User: Which surface of the target, a DUF1801 domain-containing protein from a Chloroflexia bacterium, does this minibinder cover?

Target: MVLPARQPTDLGAVFAAYRPILEPYIARMTVIQDNERGLYLNTRSVMKNRQPLFFASIAINKNYVSFHLFPVYMYPDLLDGFEDLAKRMQGASCFNFRKVDPDQVEGMRALVAAGYRRLETEGDIASDGGQPRQSETSGPSGP

Starting binder: DEEKVEKKIEKIKKADLKDAISKIVKTMNKGFGDDNVAVKLFRGYLKKNVDKELVKKLSDREISVIFIRALKYFFLEN

Predicted structure:
């Protein structure tokens, strides 16, 4: 019997399995898209070029579900301790999934949490517990 | 090879590279944060402005690493 591990599965089911990883962050983020095909979250911060600082997205593509996690792009050492996920990574921040693997789901959950916390400690987003809202205090630079 | 391309990038006028990175990140954000878009555009920029033959040897992953290093340098600096 050939196991169907390489056979394409219902990408909607794959999306449904990974989407809950980002749901706890929705209230503290700017939601760009939230529907049956994708969830896209920006932080509330803006970069020096006035573009929003992207956080994460999950989207159904033709052949897989793509999970982008921008903190890993910014701080690749977040992947220390996530070697199995790091081997699956495309480019610098994209993880493509064709099936639901519970260990990979839990790994992504932990990596997202680590990424979010890293943005807080680096001052890339506002921290509830301590920092003034930096985007409001940095105003346009002088001349 | 990534290292060789990065050394050649140091020879590009920084304002031109900064502008290219800014435009690419704007397009990536409009494209659902899709770093494949950023990779495609940045690969095209590097082929034109750095060294077509060296850049052709780089994987998409290597192009992405160069892009994010430039993005951090210009727009996220620690």

Advisor: It covers strand residues around Tyr40 and Ser57, a loop from Met47 to Phe54, and a helical patch of Phe70, Tyr73 and Met74. All structures and outcomes here are computed, not measured.

User: If the binder carried Lys26→Ser/Phe32→Trp/Asp34→Ser, would binding get stronger?

Advisor: No, it is predicted to weaken. The binder's Lys26 rests on the target's Gln51, and its loop residue Phe32 lies against the target's Tyr40 and Ser57. Tryptophan may crowd that strand surface, but the variant has no reliable pose to show it.

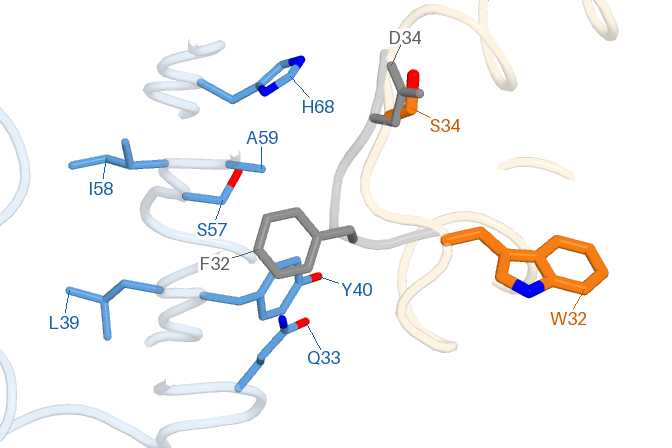
Phe32→Trp/Asp34→Ser overlaid on the earlier pose near the target's Tyr40, Ser57 and His68, with old side chains gray, new ones orange and target residues blue. The close-ups each come from a single predicted structure, whose polar contacts are dashed; only those that persist from model to model count as bonds in the text.

User: Should Val25→Leu/Leu76→Val be avoided?

Advisor: Yes, predicted binding drops. The original side chains touch the target's Gln51 and Met47, respectively. Both replacements stay hydrophobic, so shape may matter, though their placement is uncertain.

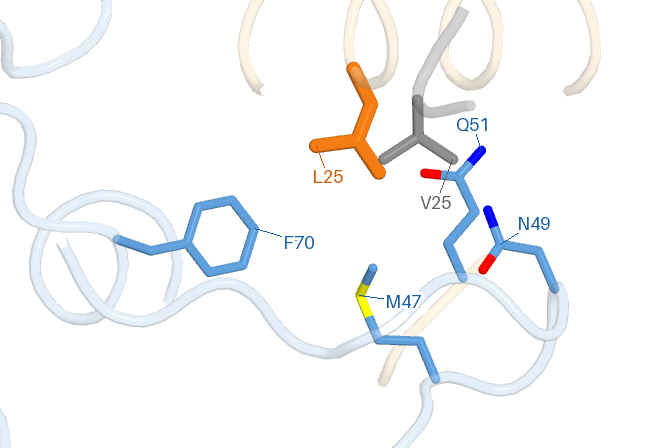
Val25→Leu beside the target's Met47, Asn49 and Gln51.

User: Is binding lower or higher after Phe32→Met/Phe75→Glu?

Advisor: Much lower, the model predicts, with no dependable pose. The binder's Phe75, in helix 5, lies against the target's Lys48 and Asn49 and bonds to Lys48 backbone to backbone. Glutamate might seem suited to lysine, but this pair sacrifices two aromatic contact surfaces.

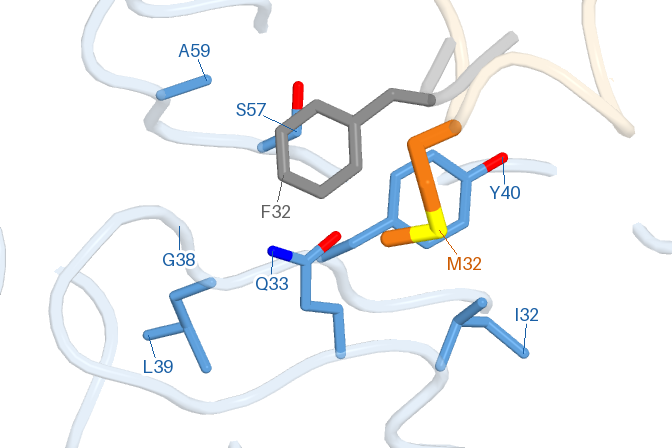
Phe32→Met overlaid on the earlier pose near the target's Gln33, Tyr40 and Ser57.

User: How does Ser22→Gly/Lys26→Ala/Lys72→Arg look for binding?

Advisor: Poor; computed binding deteriorates. The binder's Ser22 hydrogen-bonds to the target's Asn49, and its Lys72 to the target's Met74 backbone. Glycine removes the hydroxyl and may loosen helix 2, but no clear pose emerges to assign blame.

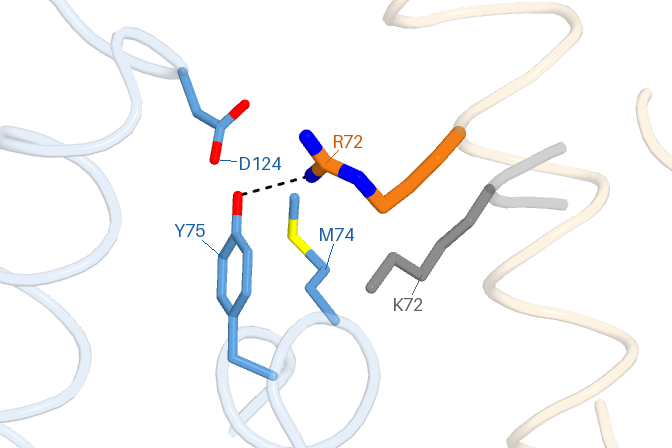
Lys72→Arg beside the target's Met74, Tyr75 and Asp124.

User: Suppose Ile68→Trp/Leu76→Tyr were introduced. What would happen?

Advisor: Binding is expected to weaken sharply. The binder's Ile68, in helix 5, nestles against the target's Phe70, Tyr73 and Met74. Large rings may not fit there or at position 76, though the model cannot place this variant reliably.

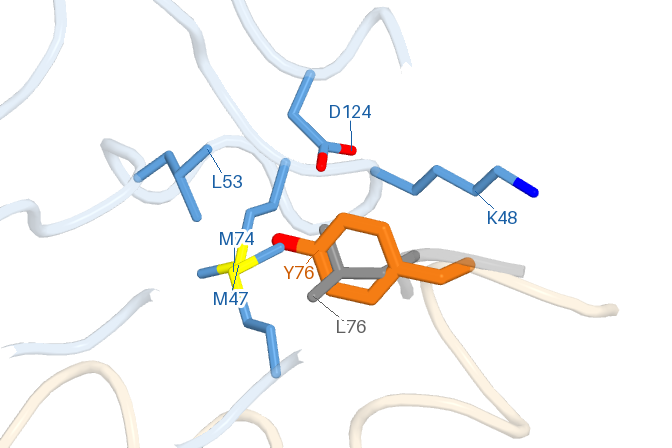
Leu76→Tyr overlaid on the earlier pose near the target's Met47, Leu53 and Met74.

User: With Ser22→Asp/Asn29→Tyr/Leu76→Met, would binding get stronger?

Advisor: Yes, much stronger in the prediction, and this becomes the running best. In helix 2, Asn29 hydrogen-bonds to the target's Tyr40 and Gln51; tyrosine instead bonds to the backbone of Pro52 and Phe54 and lays its ring against Phe54. The binder's flexible Met76 reaches beyond the target's Met47 to Leu53 and Met74, while its Asp22 keeps the bond to the target's Asn49. Fuller packing plausibly helps, but the three share the credit.

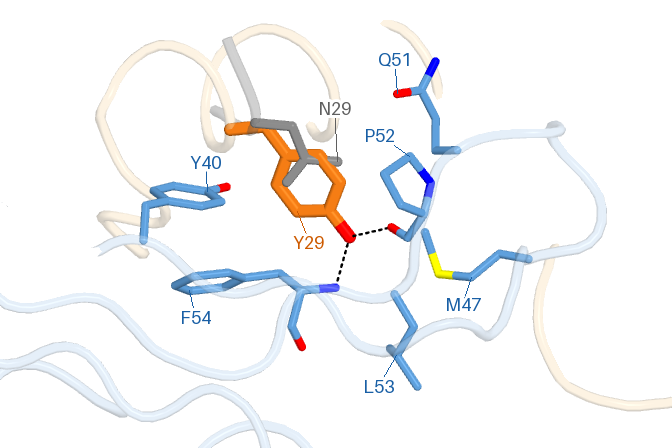
Asn29→Tyr among the target's Tyr40, Gln51, Pro52 and Phe54.

User: Should Phe67→Val/Lys72→Ala/Phe75→Leu be avoided?

Advisor: Yes, predicted binding falls far below the running best. These helix 5 positions meet the target's Tyr73, Met74 and Lys48, respectively. Shrinking all three probably strips away contact surface and a hydrogen bond, though the new pose is unresolved.

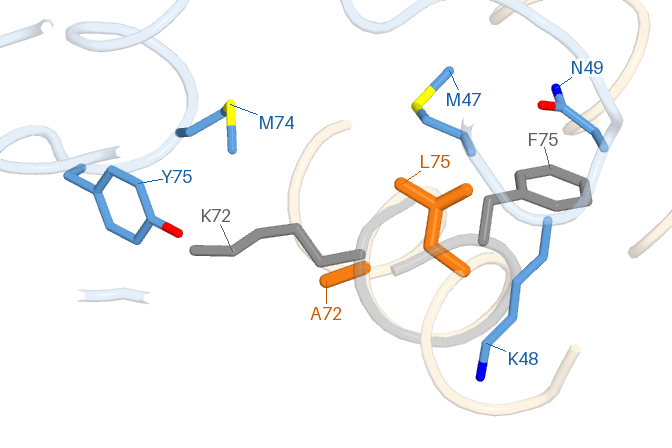
Phe75→Leu/Lys72→Ala overlaid on the earlier pose near the target's Lys48, Asn49 and Met74.

User: Is binding lower or higher after Tyr29→Ala/Ile68→Thr/Phe75→Gln?

Advisor: Far lower, by prediction, without a trustworthy pose. Alanine cannot make tyrosine's bonds to the target's backbone, and the other two mutations put polar groups where hydrophobic side chains meet the target's Tyr73 and Lys48. Any of these could contribute.

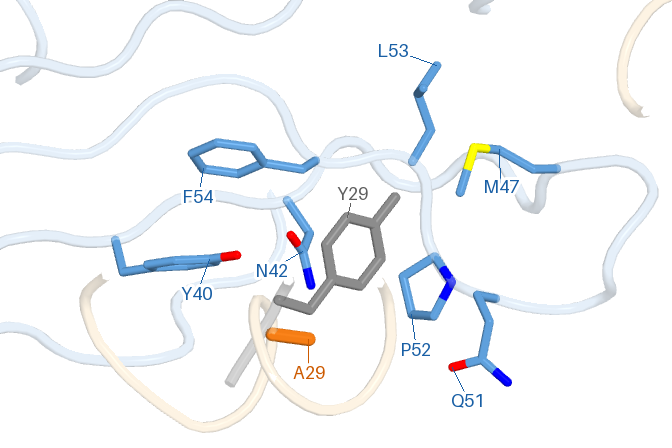
Tyr29→Ala beside the target's Pro52, Leu53 and Phe54.

User: How does Val25→Ala/Asp34→Val/Ile68→His look?

Advisor: Very poor; modelled binding deteriorates greatly. The binder's Val25 only grazes the target's Met47, and its Asp34 touches the target's His68. A polar histidine may suit the target's Tyr73 and Met74 less than isoleucine does, but no firm pose confirms that.

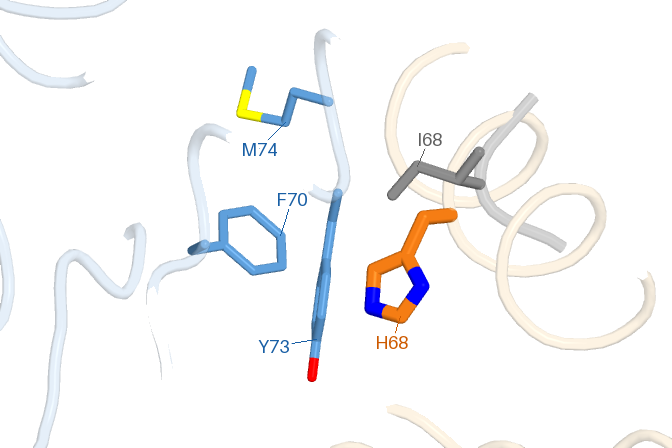
Ile68→His facing the target's Phe70, Tyr73 and Met74.

User: Suppose Phe32→Gly/Val39→Thr were introduced. What then?

Advisor: Binding would likely improve, making this the running best. Glycine gives up the ring's contacts with the target's Gln33 and Tyr40 but keeps the backbone bond to Ser57. Position 39, in helix 3, has no lasting target contact either way. The binder's Met28 gains contact with the target's Tyr73, while its Ser64 loses hydrogen bonds there. Glycine may let the loop settle, though neither mutation is tested alone.

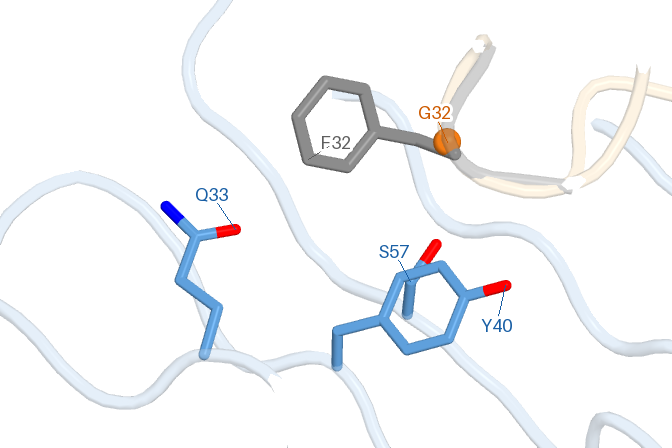
Phe32→Gly beside the target's Gln33, Tyr40 and Ser57.

User: If the binder carried Asp34→Asn/Leu71→Met, would binding get stronger?

Advisor: No, predicted binding stays about the same. Asparagine touches the target's His68 as aspartate does, suggesting the charge is dispensable. The binder's Met71 reaches the target's Phe70, but its Met76 loses the target's Met74, perhaps an even trade.

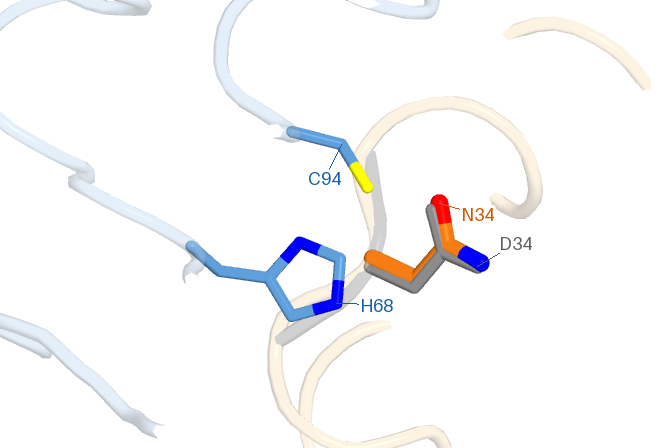
Asp34→Asn near the target's His68 and Cys94.

User: Should Asp35→Ala/Asn78→Asp be avoided?

Advisor: Not necessarily; it is predicted to be neutral. Alanine, in helix 3, gives up hydrogen bonds to the target's Ala92 and Ser93 and rests on Phe70 and Tyr73. The binder's Asn36 gains bonds to the target's Gln90 and Ala92 backbone, possibly compensating. Its terminal Asp78 merely brushes the target's Lys48.

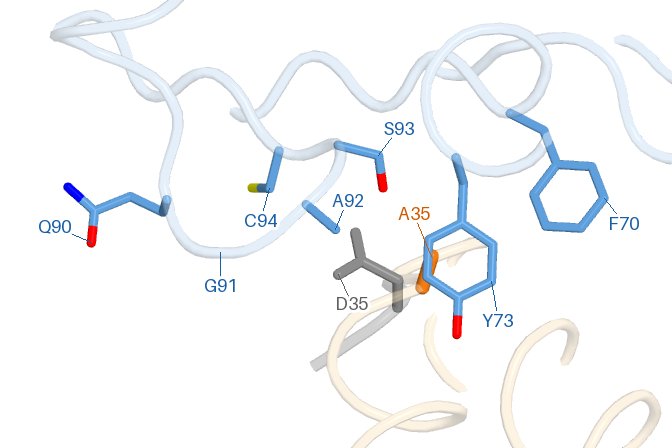
Asp35→Ala among the target's Phe70, Tyr73, Ala92 and Ser93.

User: Is binding lower or higher after Asp34→Asn/Asp35→Ala?

Advisor: Neither; the prediction is essentially unchanged, so the running best stands. Contact with the target's His68 persists, and the binder's Asn36 again takes up backbone bonds. Apparently neither negative charge is essential.

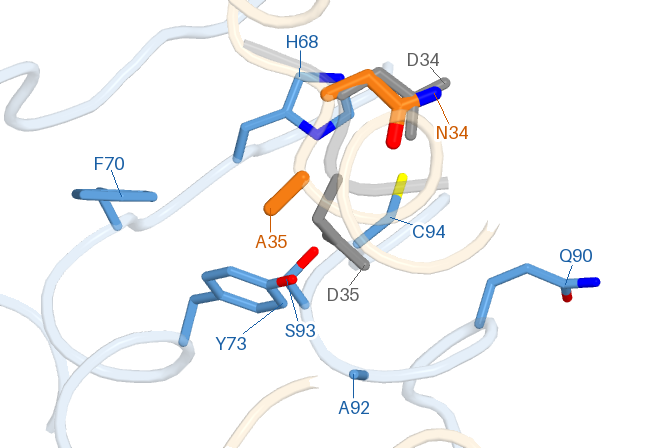
Asp35→Ala/Asp34→Asn near the target's His68, Tyr73 and Ser93.

User: How does Met28→Asp/Asp34→Phe/Phe75→Tyr look?

Advisor: Very poor; computed binding collapses and the pose is uncertain. The binder's Met28 lies against the target's Phe70 and Tyr73, where burying a charge could be costly. The added bulk at position 34 or hydroxyl at 75 may also hurt.

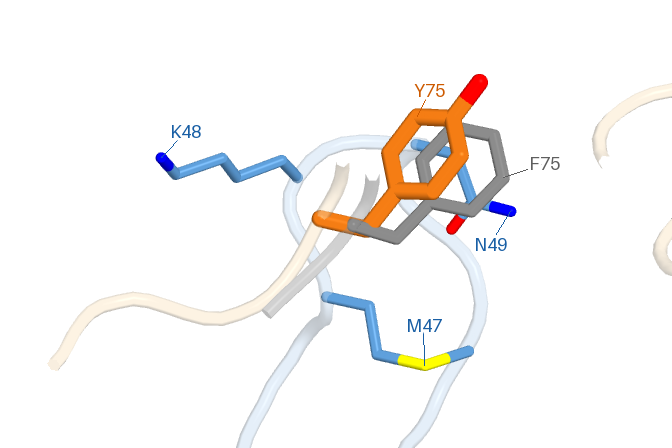
Phe75→Tyr beside the target's Met47, Lys48 and Asn49.

User: Suppose Tyr29→Asn/Met76→Leu/Glu77→Lys were introduced. What would happen?

Advisor: Binding would probably weaken. The binder's Asn29 returns to the target's Tyr40 and Gln51, abandoning Pro52 and Phe54, and its Leu76 touches only the target's Met47. Position 77 keeps its backbone bond to the target's Lys48, though now with a like charge nearby. This supports Tyr29 and Met76 without separating their effects.

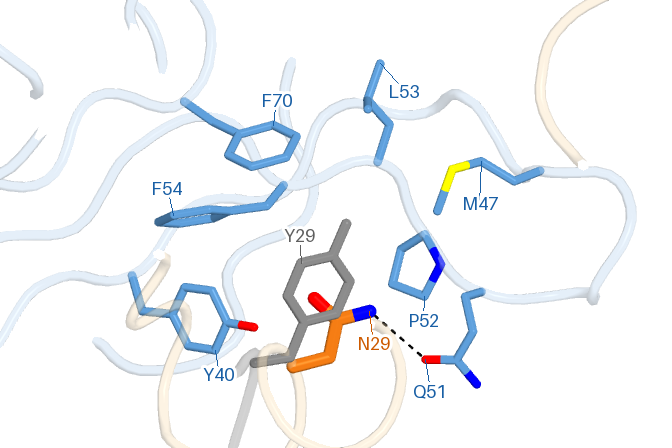
Tyr29→Asn among the target's Tyr40, Gln51, Pro52 and Phe54.

User: With Tyr29→His/Ile68→Val/Leu71→Tyr, would binding get stronger?

Advisor: No, it is predicted to weaken greatly. Histidine still touches the target's Phe54 and bonds to Tyr40, but loses the backbone bonds, perhaps through shorter reach. Valine keeps isoleucine's partners, and the binder's Tyr71 adds contacts with the target's Leu53 and Phe70. Touching more residues evidently need not help.

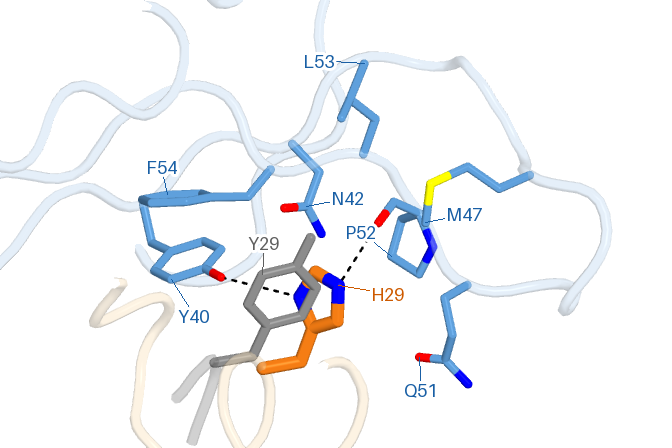
Tyr29→His among the target's Tyr40, Pro52 and Phe54.

User: Which design is best overall?

Advisor: The one carrying Ser22→Asp/Asn29→Tyr/Phe32→Gly/Val39→Thr/Leu76→Met, from rounds six and ten. It has a confidently modelled interface and far better predicted binding than the start.

Final binder: DEEKVEKKIEKIKKADLKDAIDKIVKTMYKGGGDDNVATKLFRGYLKKNVDKELVKKLSDREISVIFIRALKYFFMEN

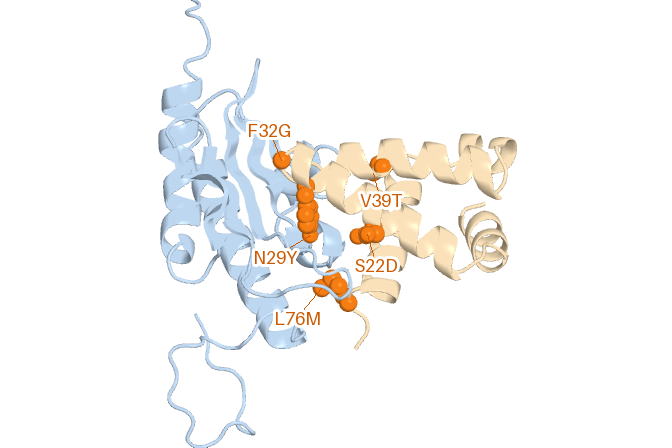
The final complex, with the target pale blue, the binder pale orange and side chains that differ from the start as orange spheres.

User: What does this target want from a binder?

Advisor: The predictions favor tyrosine at binder position 29, bonding to the target's Pro52 and Phe54 backbone, and a long, flexible methionine at 76, spanning the target's Met47, Leu53 and Met74. They favor hydrophobic Met28 and Ile68 against the target's Phe70, Tyr73 and Met74 patch, and Phe75 against its Lys48 loop. The binder's Asp22, Gly32 and Lys72 supply hydrogen bonds to the target's Asn49, Ser57 and Met74, while binder positions 34 and 35 tolerate small neutral replacements.

They disfavor designs with a charge at 28, polar or bulky residues at 68, or replacements for Tyr29 or Phe75. Because the mutations come in groups, each single-position preference remains an inference.